# Designing a minibinder against UPF0235 protein Sfum_4080

The target is the bacterial UPF0235 protein Sfum_4080.

Target sequence: MGLMKSGSFLRAGEGGTLLDVYLQPRASKNEWAGMHQGCLKIRLTAPPVEGEANKECVKFLAGAFGVSRSDVEIIRGHKSRRKTILIRNSTPEILRAVLLETGVL

Starting minibinder: SERERRRLGVQGKQFRLLIRRIERRVARARGRLSRGERRRLRREADELRRELRRSRSVSEARRVLRKAAALLERIVAMTA

Predicted structure:
Amino acid sequence: MGLMKSGSFLRAGEGGTLLDVYLQPRASKNEWAGMHQGCLKIRLTAPPVEGEANKECVKFLAGAFGVSRSDVEIIRGHKSRRKTILIRNSTPEILRAVLLETGVL
Amino acid sequence: SERERRRLGVQGKQFRLLIRRIERRVARARGRLSRGERRRLRREADELRRELRRSRSVSEARRVLRKAAALLERIVAMTA
Repeated sequence: MGLMKSGSFLRAGEGGTLLDVYLQPRASKNEWAGMHQGCLKIRLTAPPVEGEANKECVKFLAGAFGVSRSDVEIIRGHKSRRKTILIRNSTPEILRAVLLETGVL
Repeated sequence: SERERRRLGVQGKQFRLLIRRIERRVARARGRLSRGERRRLRREADELRRELRRSRSVSEARRVLRKAAALLERIVAMTA
């Protein structure tokens, strides 16, 4: 169990869906990596430099959920590995189905 | 209208993603699903494709997307 954030990592937001993620840079490939302290963990190849990891996160999420990169916005945690992402043109139901299919949940 | 057609294009991209995941999962389900079960699931996906083509509004397209998401979840559960 551990010390987890209250609330759901995947929830409705204004104009889309809010997603809480935890980024692990310097990985060998971009991939889902389970849950980390209530956040959906993502491994990214980018170095641990804010601009690079953030760009790669946006690209990964857009591809994963079938939306454009402009539909993916980091709302909180620009300088943190823990981020809250708004994914426009989406619903929690659709994103959950994709995540379940990948096996990350 | 043109504005609605553009919005339907956005829904179409997300639908194609969902349908590809459905089809890939069904194809990889040999040994977990019978040939008859896989055939039925592919027919359900094909019907959703036809429903999306017939959609004339964002609301109709979103309903089809929800059905596709539900189908994907069912297939994941059936092949877990």

Every structure and binding outcome here is a computed prediction, and none comes from an experiment.

## The two helices facing the target

Round 1 makes L65Y, L72A and E73W in the binder's third helix, and predicted affinity is far lower. In the parent sequence, L65 rests against target I94, L72 lies on target A97 and E101, and E73 forms a salt bridge with target R96 while touching A97 and L100. The variant cannot be placed reliably on the target. Added bulk, a shortened leucine and a lost charge pair could each contribute, and the starting design stays.

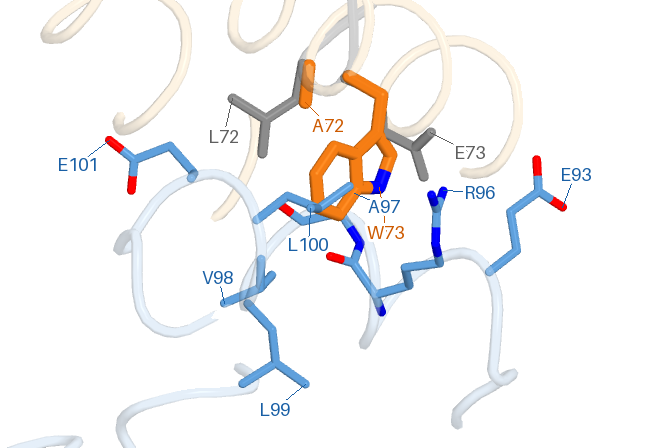
E73W and L72A, laid onto the earlier design's pose near target R96, A97, L100 and E101, with old side chains gray, new ones orange and target residues blue. Throughout, dashed lines are the polar contacts of just the one model drawn; only those that persist from model to model count as bonds in the text.

Round 2 tries Q14F and R25A in the first helix, leaving predicted affinity about the same. Binder Q14 gives up a hydrogen bond to the backbone of target F65, and the phenylalanine instead meets target V67, S90 and I94. Binder R25 loses its salt bridge and backbone hydrogen bond to target E101, which alanine only grazes. New packing may offset the lost polar contacts, but neither replacement is kept.

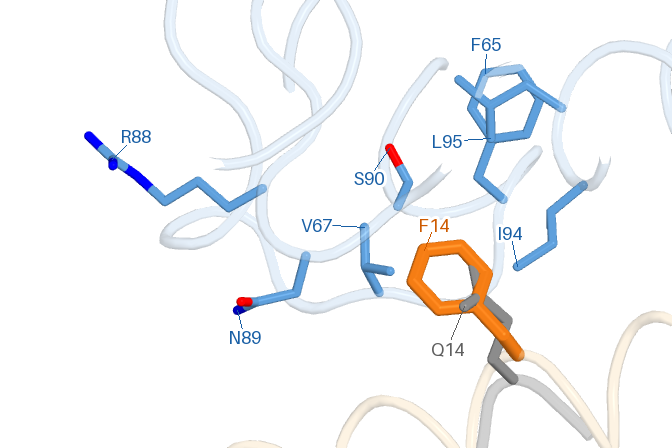
Q14F beside target F65, V67, S90 and I94.

With R7I in round 3, predicted affinity is higher. The arginine has no persistent contact with the target, and the isoleucine only brushes target N89, so the contacts do not explain the gain. R7I enters the parent sequence.

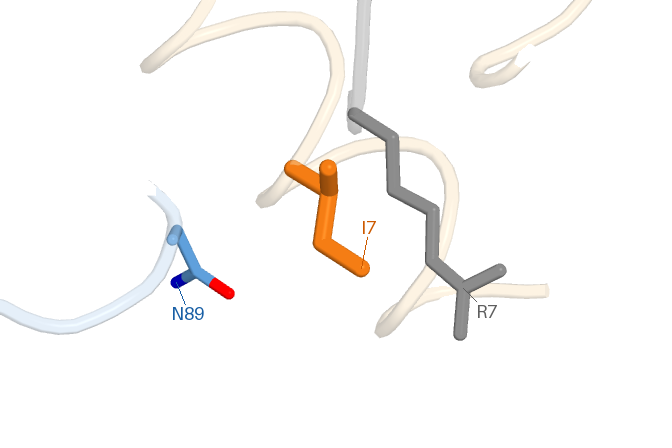
R7I near target N89.

Round 4 pairs R21L with L65Q, and predicted affinity rises. Binder R21 has a salt bridge with target E101, whereas leucine lies against both V98 and E101, and binder R24 picks up a salt bridge to that glutamate. A plausible reading is that leucine suits the nonpolar V98 surface while a neighbor handles the charge. Binder Q65 touches target I94, as L65 did. Neither replacement can be credited alone, and both are carried forward.

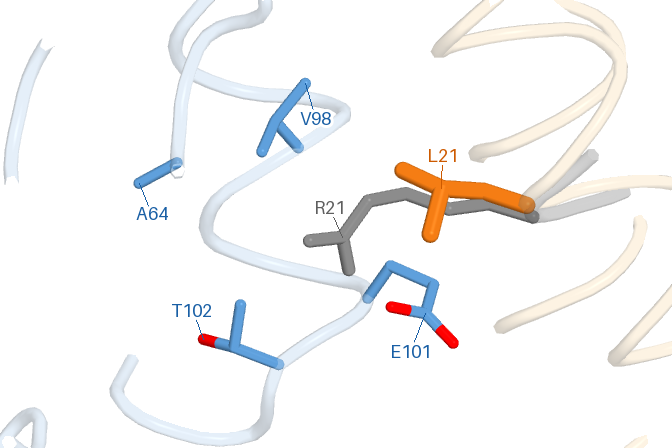
R21L beside target V98 and E101.

## Around target F65, G66 and I94

Round 5 combines Q14V, R24K and E73I, for a much lower predicted affinity. In the current parent sequence, Q14 hydrogen bonds to target S90 and the F65 backbone and touches I94. Binder R24 pairs with target E101, and binder E73 lies against target A97 and L100. The variant has no dependable binding arrangement. Valine cannot make glutamine's side-chain hydrogen bonds, which is one possible cause, and the set is dropped.

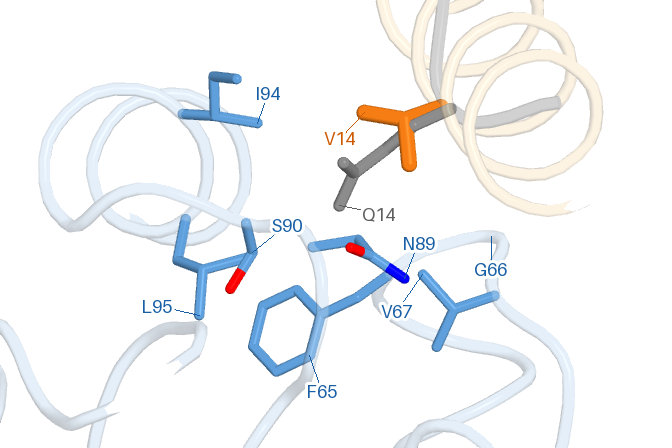
Q14V among target F65, G66, S90 and I94.

Predicted affinity also falls sharply in round 6, with K13P, L18R and L72V. Before the change, binder K13 lies along target G66 and V67, L18 skims target I94 and V98, and L72 covers target A97 and E101. Afterward, the binder's position is uncertain. Proline can disrupt a helix, arginine brings charge to a nonpolar patch, and valine has less reach than leucine. Any of these might matter, and none is retained.

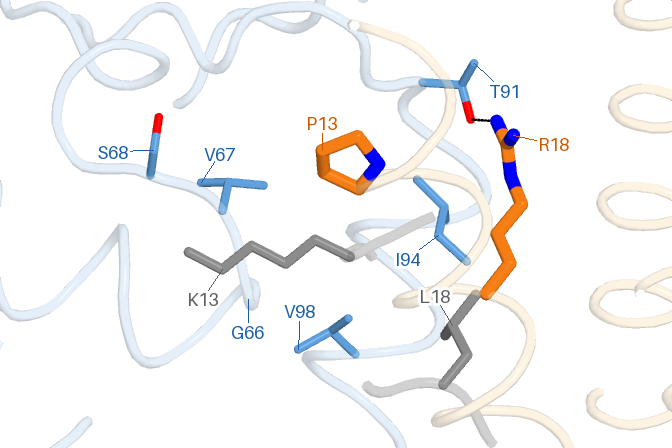
K13P and L18R near target G66, V67, I94 and V98.

Round 7 introduces K13W, L18M and Q65H, and the result is a far lower predicted affinity. The replacements affect binder K13 at target G66 and V67, binder L18 near target I94 and V98, and binder Q65 on target I94. No trustworthy complex emerges. The new rings may fit poorly where flexible side chains sit, though this is untested singly. The parent sequence stands.

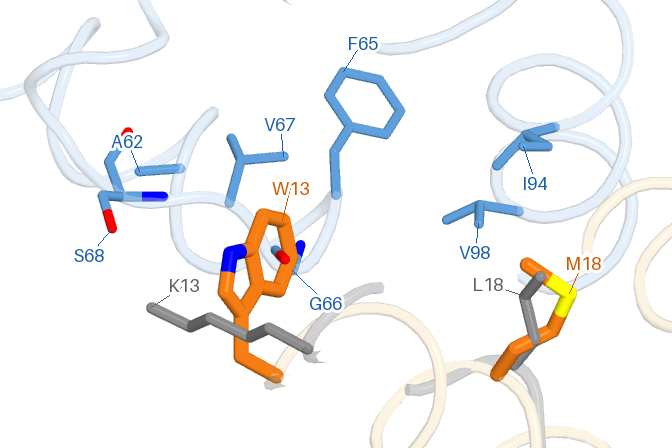
K13W and L18M, laid onto the earlier design's pose near target G66, V67, I94 and V98.

Round 8 tests Q14M alone, and predicted affinity is lower. Methionine contacts target V67, S90 and I94 but cannot reproduce the hydrogen bonds to S90 and the F65 backbone. Binder K13 also leaves target G66 and V67 for a hydrogen bond with S68. Glutamine stays, and the comparison suggests that its polar tip is useful. Phenylalanine was tolerated here in round 2, but with a second replacement and in an earlier parent sequence.

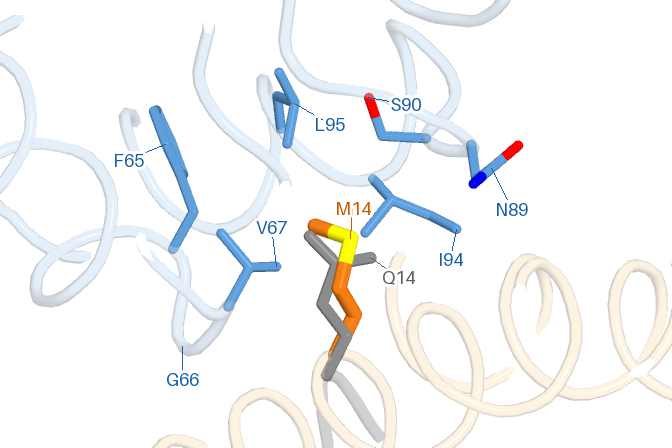
Q14M beside target F65, V67, S90 and I94.

Q14E and L21I together, in round 9, give much lower predicted affinity. The model is too uncertain to show what becomes of the binder's hydrogen bonds at position 14 or its contacts with target V98 and E101 at position 21. Glutamate resembles glutamine in shape but cannot donate a hydrogen bond to a backbone carbonyl, while isoleucine branches closer to the helix than leucine does. Either difference could be responsible, and both replacements are discarded.

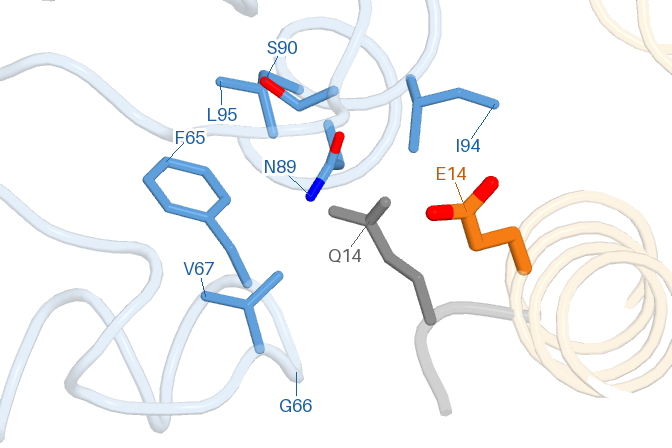
Q14E among target F65, G66, S90 and I94.

## From target E101 across to A64

Round 10 makes L72R and V76A, and predicted affinity drops steeply. Binder R72 gains a salt bridge with target E101 and touches L100, but loses leucine's contact with A97. Shortening binder V76 removes its contacts with target L100 and E101. Across the interface, binder Q14 loses its bond to target S90, and binder K13 leaves target G66 and V67. The new charge pair apparently cannot make up for these losses, so the parent sequence is unchanged.

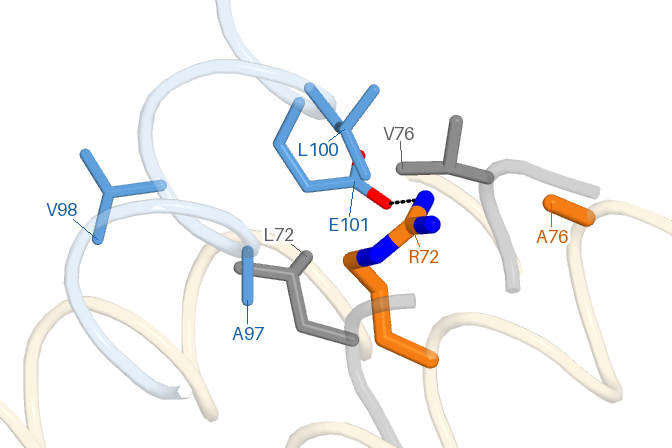
L72R and V76A facing target A97, L100 and E101.

In round 11, L17F makes no appreciable difference to predicted affinity. Binder L17 touches target F65 and G66, and the larger ring extends to A64 and V98 as well. However, binder K13 loses target G66, and binder L21 and R24 lose their contacts with target E101. The wider coverage seems to come at the neighbors' expense, and leucine is retained.

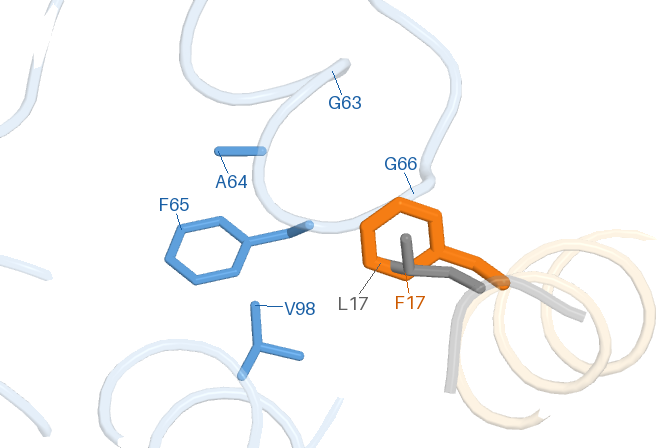
L17F against target A64, F65, G66 and V98.

Round 12 tries S59A, with predicted affinity essentially level. This position in the binder's third helix makes no lasting target contact as either serine or alanine, which fits the lack of an effect. Serine stays.

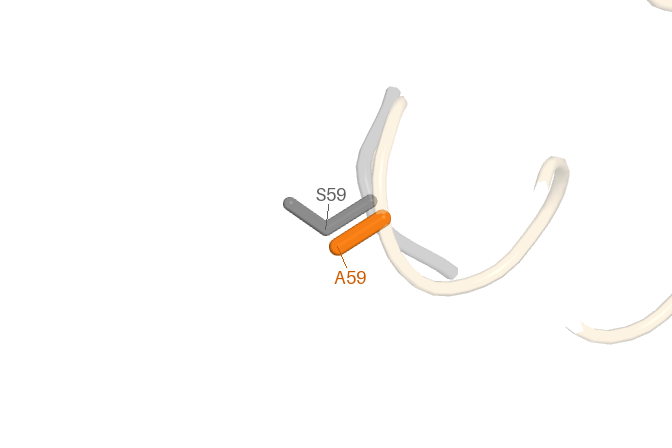
S59A, with no target residue close enough to be drawn.

For L17N, L21V and R25H in round 13, predicted affinity is far lower. These positions run along one face of the binder's first helix, with L17 on target F65 and G66, L21 on V98 and E101, and R25 bonded to E101. The variant finds no reliable placement. Less nonpolar surface and the loss of a dependable positive charge may weaken this face together, and none of the replacements is adopted.

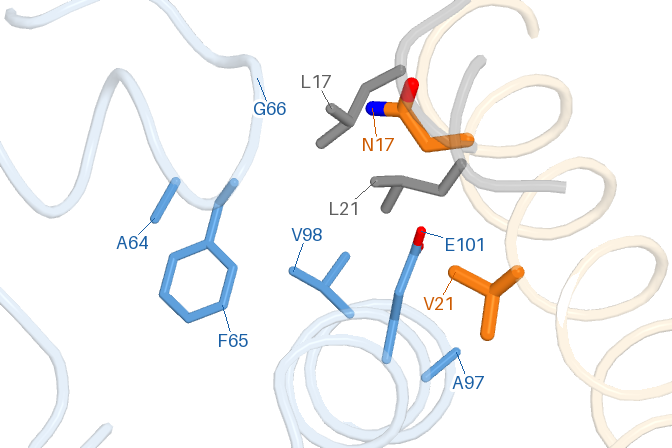
L17N and L21V near target F65, G66, V98 and E101.

## The edges of the interface

Round 14 brings V10S, S57G and R66L, and predicted affinity is higher. Binder R66 only grazes target T91 and E93, whereas leucine settles against I94, a good chemical match. Binder position 10 remains in faint contact with target D71 and N89, and loop position 57 has no regular target contact before or after. The added I94 packing is the most visible explanation, although it is not isolated. All three replacements join the parent sequence.

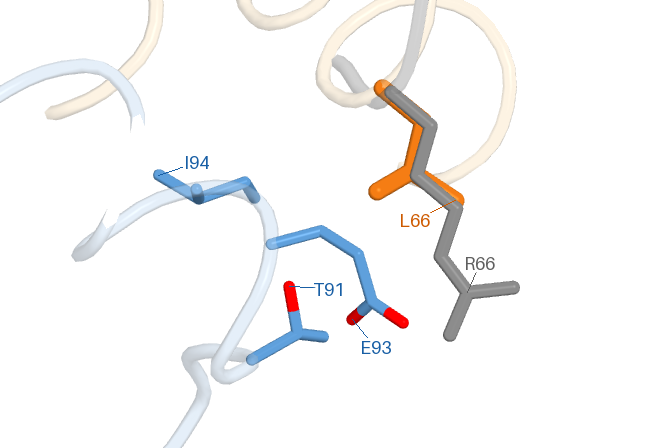
R66L beside target T91, E93 and I94.

I7K, in round 15, leaves predicted affinity roughly where it is. Lysine brushes target N89 as isoleucine does, and binder S10 gains a hydrogen bond to target D71 without evident benefit. This argues against the gain in round 3 depending on a nonpolar side chain at binder position 7. Isoleucine is kept.

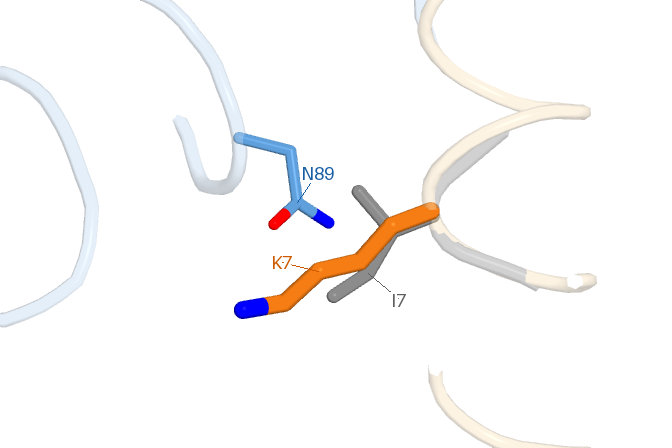
I7K near target N89.

Round 16 combines E2A, L17F and S59A, and predicted affinity holds steady. Binder positions 2 and 59 remain out of regular contact. F17 again adds target A64 and V98 to its contacts, and again binder K13 loses target G66 and binder L21 loses target E101. As in round 11, contacts seem to be traded without net gain, and the parent sequence stays.

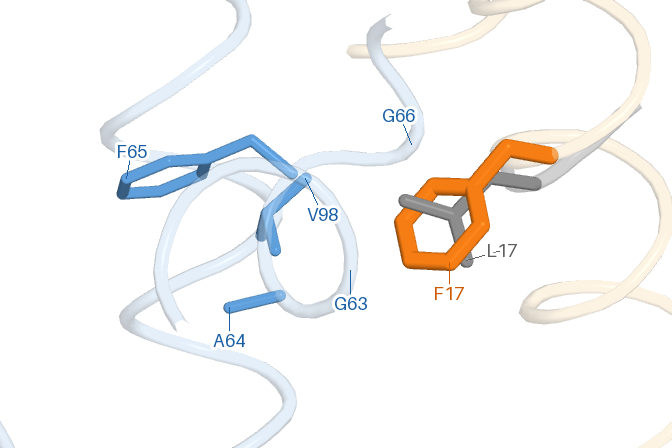
L17F next to target A64, F65, G66 and V98.

Round 17 makes K13N, L21R and R25W, and predicted affinity is much lower. Binder N13 hardly reaches target G66 and no longer meets V67. Binder R21 forms a salt bridge with target E101 and a hydrogen bond to the A64 backbone, but gives up V98. Binder W25 touches target E101 without arginine's polar bonds, and binder L18 loses target I94. The result is consistent with a preference for leucine at position 21, though the other replacements may share the cost. The set is not kept.

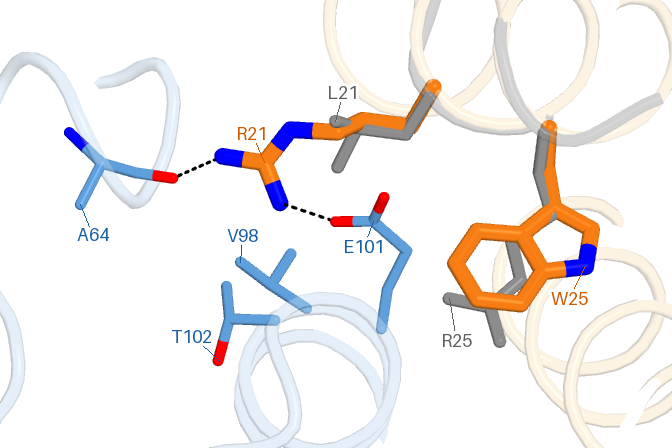
L21R and R25W near target A64, V98 and E101.

## The resulting interface

The best design is the one from round 14, carrying R7I, V10S, R21L, S57G, L65Q and R66L. Its predicted affinity is far higher than that of the starting design, and its interface is modelled with confidence.

Final minibinder: SERERRILGSQGKQFRLLIRLIERRVARARGRLSRGERRRLRREADELRRELRRSRGVSEARRVQLKAAALLERIVAMTA

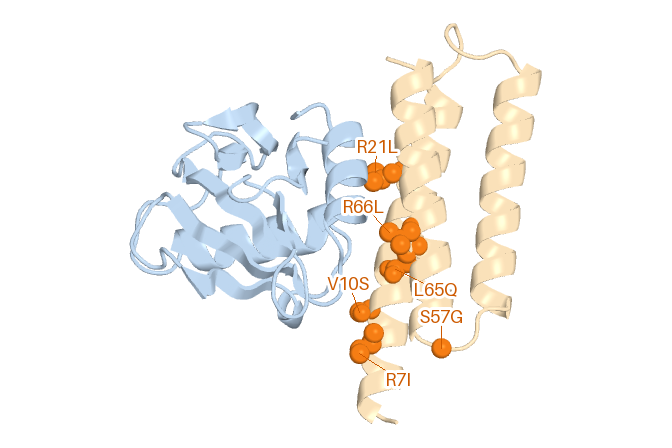
The whole final complex, with the target pale blue, the binder pale orange and side chains that differ from the start as orange spheres.

The predictions favor nonpolar coverage of the target helix that carries I94, A97, V98 and L100. Binder L18, L66 and A69 gather around target I94 along with Q65, binder L21 covers target V98, and binder L72 and V76 cover target A97 and L100. Polar contacts border this patch. Binder R24 and R25 pair with target E101, binder E73 pairs with target R96, and binder R62 hydrogen bonds to the target N89 backbone.

Near target F65 to V67, the predictions favor glutamine at binder position 14, which bonds to the F65 backbone and S90, flanked by a long K13 and a nonpolar L17. Phenylalanine at binder position 17 offers no advantage, and the replacements tried at positions 2 and 59 change little.

Methionine at binder position 14 is disfavored on its own. The other warnings come from combined replacements and are less certain: avoid shortening binder L21, L72 or V76, putting proline or tryptophan at position 13, or giving up nonpolar packing at position 21 or 72 for another salt bridge to target E101.